Engineer: The target is an archaeal polymerase beta nucleotidyltransferase domain-containing protein: MSRSSPIYQKSIQNLKSLIFETLNEENVTVILFGSRARGDFSRVSDIDIGILPGKNFDRKKLIFLKEKTEDLNIPYTVDVVDLSRVSEVFRNKALREGVVWKE

The starting design is an 83-residue minibinder: MLLEILREFGYDPTLEPDPATGDVIVTYVMPLGGLTIRVTFAVPEHIADLPPERADELRRFLSERGRIFARRALRRARRAAAR

This is the structural model for those sequences.
């Protein structure tokens, strides 16, 4: 096989599609970020998604997104983090190191 | 060691290394909720490679992830059966 990890790539594509569908037309920044700031040897999540709500963001959609990610048939855990409700240090690190998926 | 410990959680465990990410994709079969379910999840390299003296840490990781993914597999199996 000459491709990189198809399981991870397909999982990421499925997750990204779910996020775009669920947060369609919302004023929100979405990033993929690492969980090193929470690091211990036993990490809780495999994929960390940061949500930074903008003006008039419908917060019920955040709850809905969290529920839908648990239904994805992927072999990874997903943690959806509301970056407006974490420490400033954590938020700034996530924003600096993360990959923007949606603005 | 990983394969041996997986037998504590279910039957017929398999390991599939993913060299692109370093993960090991593990699968095993177990009874749950009156059904036979297949549990599949990724184990990161740094967990999969834990030495034998840290086997309890590996067990804790597998127990936590096993619980999560077993619940998800059961939900999917029940939805398929309810059609």

Where do they meet?

Analyst: Mainly along target residues 70 to 77. The binder's third strand hydrogen bonds to the backbone of target P75, and its third helix lays F69 and several arginines along that stretch. Binder residues 18 to 25 reach target S5, I7 and Y8. All structures and outcomes here are computed, not measured. Each round is compared with the parent, the best design so far.

Engineer: The first round changes the binder from F to H at position 41, L to V at 50, R to H at 72 and R to N at 76.

Analyst: It is predicted to bind far worse, with no reliable placement on the target. Binder R72 and R76 had contacted target E70 and N73. Shorter side chains may fall short of them, but four simultaneous substitutions obscure the cause.

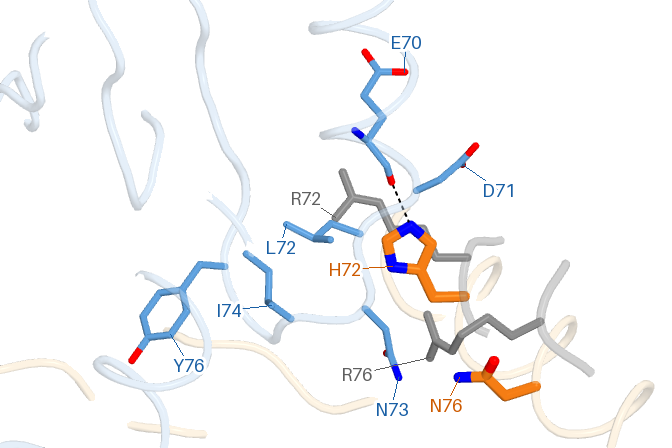
R to H at 72 and R to N at 76 near target E70 and N73, with old side chains gray, new ones orange and target residues blue. The close-ups each come from a single predicted structure, whose polar contacts are dashed; only those that persist from model to model count as bonds in the text.

Engineer: What about D to E at position 18?

Analyst: Predicted binding improves, and this becomes the parent. The first-strand acid trades a hydrogen bond with target S5 for bonds to the backbone of I7 and Y8, plausibly thanks to its extra carbon. Binder R76 also gains a hydrogen bond to target N73, while binder A20 and I68 lose contact.

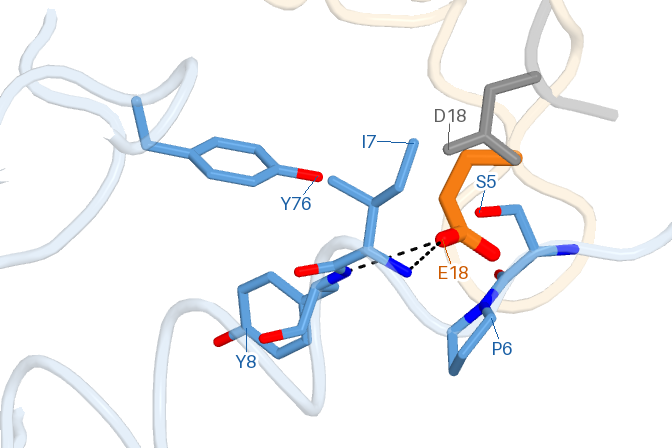
D to E at 18, with target S5, I7 and Y8.

Engineer: And R to K at position 65?

Analyst: The prediction is about the same, so the parent stays. From the third helix, lysine preserves arginine's salt bridge to target D46 and hydrogen bond to the target V44 backbone. Either positive side chain seems to serve.

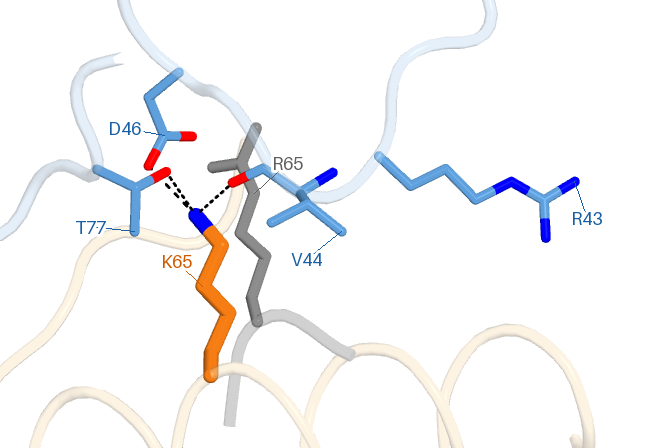
R to K at 65, with target V44, D46 and T77.

Engineer: Next come E to R at position 16, L to F at 50, F to L at 69 and R to E at 79.

Analyst: That variant is predicted to bind far worse and has no dependable docking. Leucine may cover target P75, Y76 and T77 less well than the ring did, and an acid at 79 could repel its former salt-bridge partner, target D71. Neither is tested alone here.

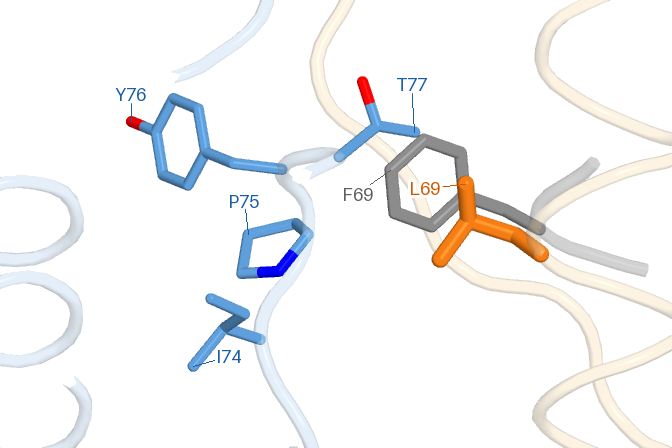
F to L at 69, with target P75, Y76 and T77.

Engineer: P to E at position 44, with R to M at 65?

Analyst: Far worse in the prediction, and the binding position is uncertain. The loop proline had grazed target R36 and D46. Adding an acid near D46 while removing its positive partner may be unfavorable, though either substitution could be responsible.

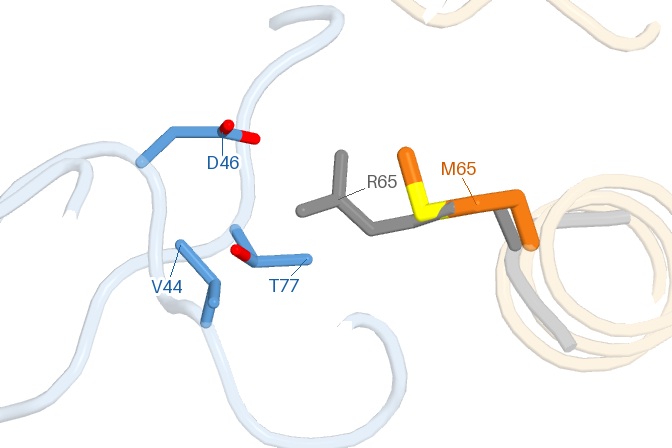
R to M at 65, overlaid on the parent's pose near target V44, D46 and T77.

Engineer: Now E to Q at position 18, A to L at 42, R to K at 54 and R to K at 75.

Analyst: These are predicted to bind far worse, leaving no trustworthy complex. Binder A42 had rested against target Y76 while bonding to the P75 backbone, so leucine might crowd that pairing. But the set also alters binder E18's hydrogen-bonding group and binder R75, which bridged to target E70 and D71.

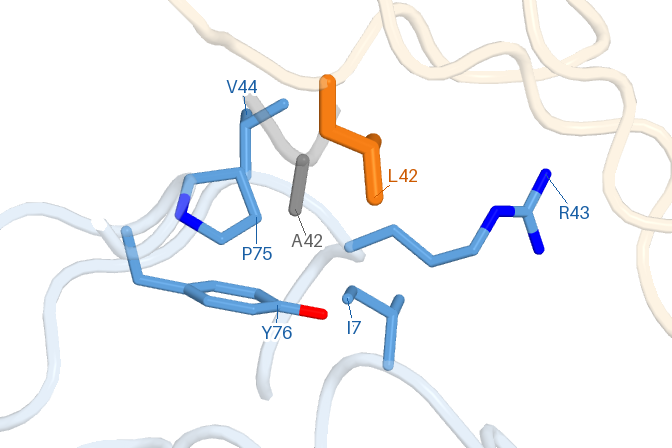
A to L at 42, with target P75 and Y76.

Engineer: What does I to V at position 25 do?

Analyst: It is predicted to bind worse. Both second-strand residues touch target I7, but valine is a carbon smaller and probably covers it less fully. Binder I47 also loses contact with target F41.

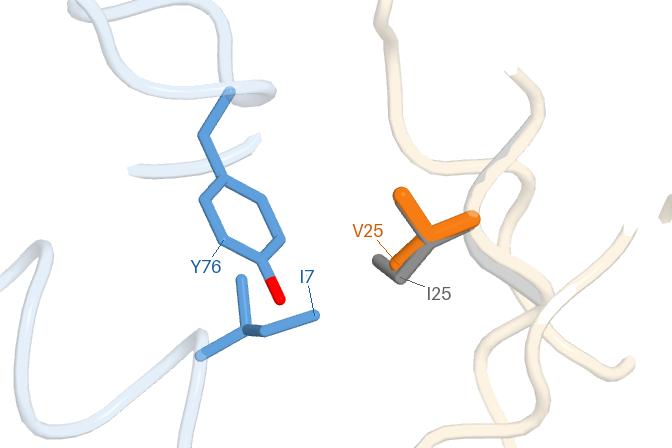
I to V at 25, with target I7 and Y76.

Engineer: D to M at position 23, plus R to Y at 72?

Analyst: Predicted binding is worse. In the parent, second-strand D23 forms a salt bridge with target R36 and a hydrogen bond with Y76. Methionine makes neither, while the new tyrosine still meets target E70. The binder shifts, and its I25 leaves target I7. The missing acid is a plausible but unisolated cause.

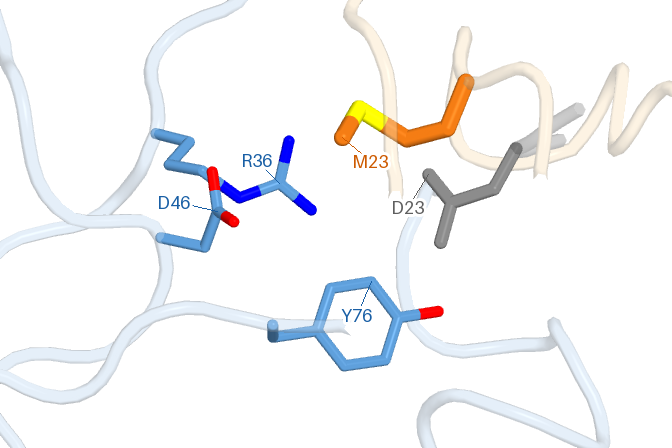
D to M at 23, with target R36, D46 and Y76.

Engineer: E to Q at position 16?

Analyst: Predicted binding is essentially unchanged, and the parent stands. This first-strand glutamate had no lasting contact, and glutamine only brushes target I7, so the charge seems to matter little.

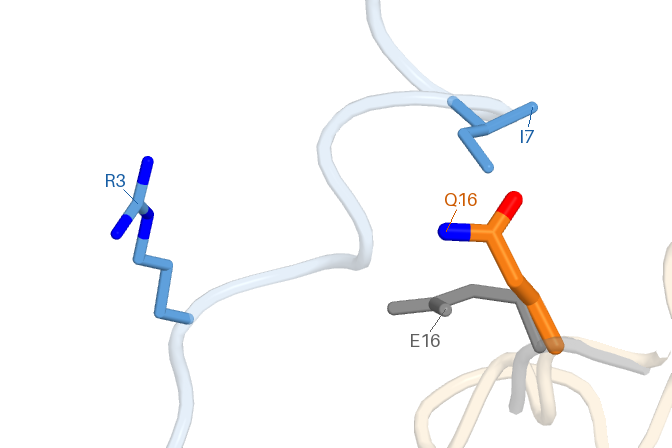
E to Q at 16, with target R3 and I7.

Engineer: How does F to S at position 69 fare?

Analyst: It is predicted to bind far worse, with no settled placement. Phenylalanine lay across target P75, Y76 and T77, and small, polar serine presumably cannot replace that hydrophobic surface.

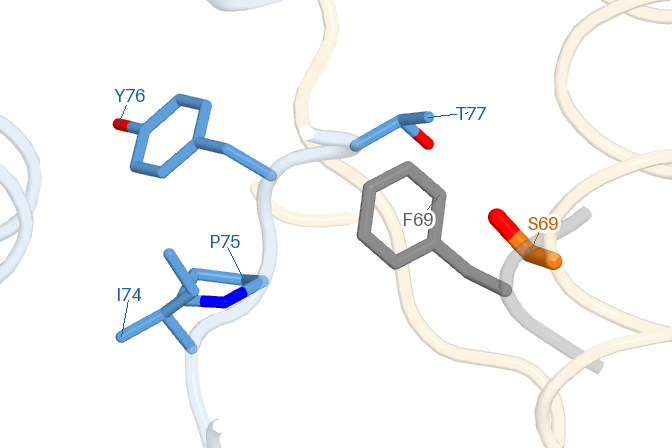
F to S at 69, with target P75, Y76 and T77.

Engineer: And F to Y at position 69?

Analyst: Also far worse in the prediction, again without a reliable complex. The ring survives, so aromatic character is not enough. The added hydroxyl may lack room or a bonding partner, suggesting a snug, nonpolar fit.

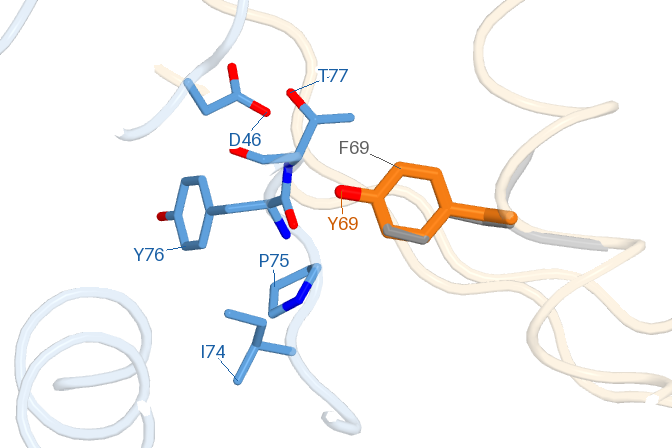
F to Y at 69, overlaid on the parent's pose near target P75, Y76 and T77.

Engineer: R to K at position 79?

Analyst: It is predicted to bind about as well, and the parent is retained. Both residues form the salt bridge from the third helix to target D71, so positive charge appears sufficient.

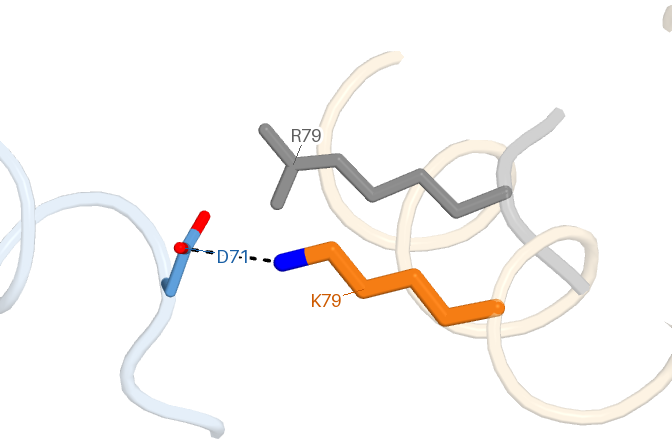
R to K at 79, with target D71.

Engineer: What about R to S at position 76?

Analyst: The model predicts worse binding. Arginine lay against target N73 and hydrogen bonded to it, whereas serine seems too short to reach. Binder R72 moves from target E70 to bond with the backbone of target L72, I74 and Y76, apparently without compensating.

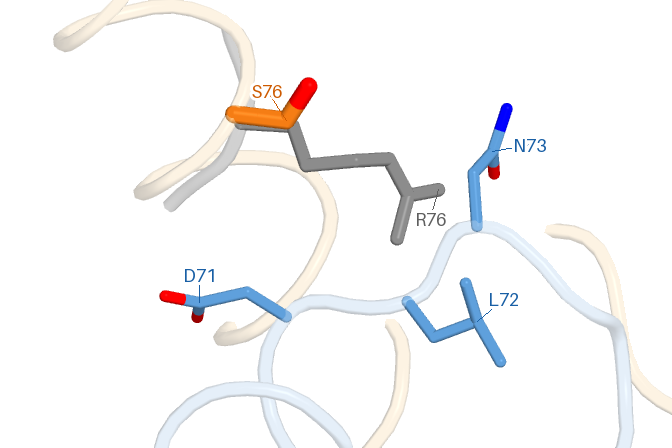
R to S at 76, with target D71, L72 and N73.

Engineer: A to F at position 42, together with R to N at 65?

Analyst: The pair is predicted to bind far worse, and the docking is unresolved. A bulky ring could disrupt the backbone pairing with target P75, and asparagine cannot form a salt bridge with target D46. Their effects cannot be separated.

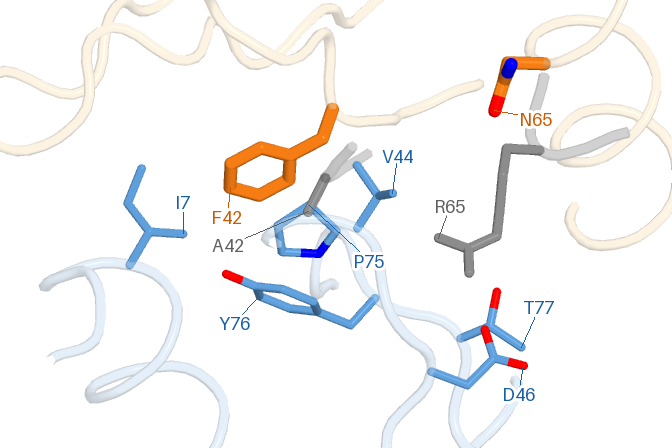
A to F at 42 and R to N at 65, with target D46, P75 and Y76.

Engineer: Then A to I at position 20, M to R at 30, L to F at 35 and E to P at 45.

Analyst: This is predicted to bind better, and all four carry forward. Loop residue A20 had no steady contact, but isoleucine nestles against target P6, Y8 and Q9. That added hydrophobic contact is the likeliest explanation, since the other three show none before or after, but they could help indirectly.

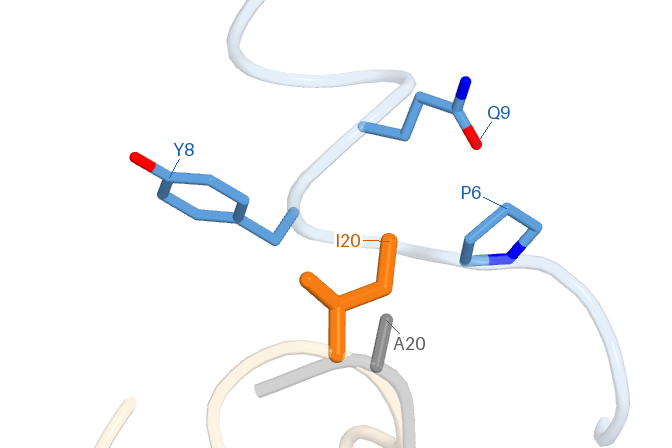
A to I at 20, with target P6, Y8 and Q9.

Engineer: D to E at position 23, with R to K at 65?

Analyst: Predicted binding improves, and both are kept. Glutamate retains the bonds to target R36 and Y76, and its longer chain also leans on target V44 and Y76. Binder T21, P44 and H46 gain contacts with target F41, V44 and S42, respectively, while I20 loses Q9. Lysine gives up the bonds to target V44 and D46, merely skimming S45 and T77. It was neutral in an earlier parent, which points toward glutamate without proving it.

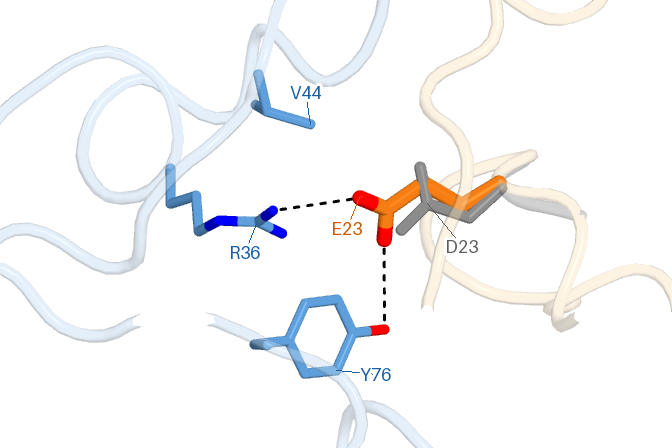
D to E at 23, with the old binder overlaid on the new pose near target R36, V44 and Y76.

Engineer: Which design is best overall?

Analyst: That last one, predicted to bind far better than the start, with a confidently modelled interface: MLLEILREFGYDPTLEPEPITGEVIVTYVRPLGGFTIRVTFAVPPHIADLPPERADELRRFLSEKGRIFARRALRRARRAAAR

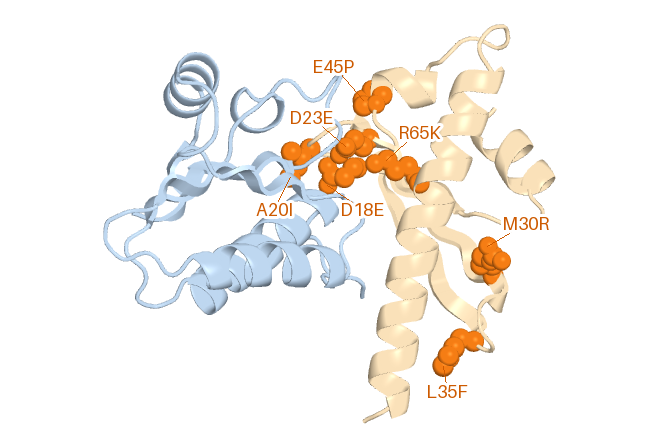
The final complex, with target pale blue, binder pale orange and side chains that differ from the start as orange spheres.

Engineer: What does this target want from a binder?

Analyst: The predictions favor phenylalanine at binder position 69 over target P75, Y76 and T77, beside a backbone pairing from a small residue at 42. Around target residues 6 to 8, they favor glutamate at 18 for backbone hydrogen bonds, isoleucine at 25 and probably isoleucine at 20. An acid at 23, apparently best as glutamate, suits target R36 and Y76. Arginine at 76 reaches target N73, and either arginine or lysine at 79 pairs with target D71. Both also work at 65, although its salt bridge is dispensable in the final design.

They argue against serine or tyrosine at 69, valine at 25 and serine at 76. Bulk at 42, uncharged residues at 23 or 65 and an acid at 79 also look risky, but that evidence comes only from combined substitutions.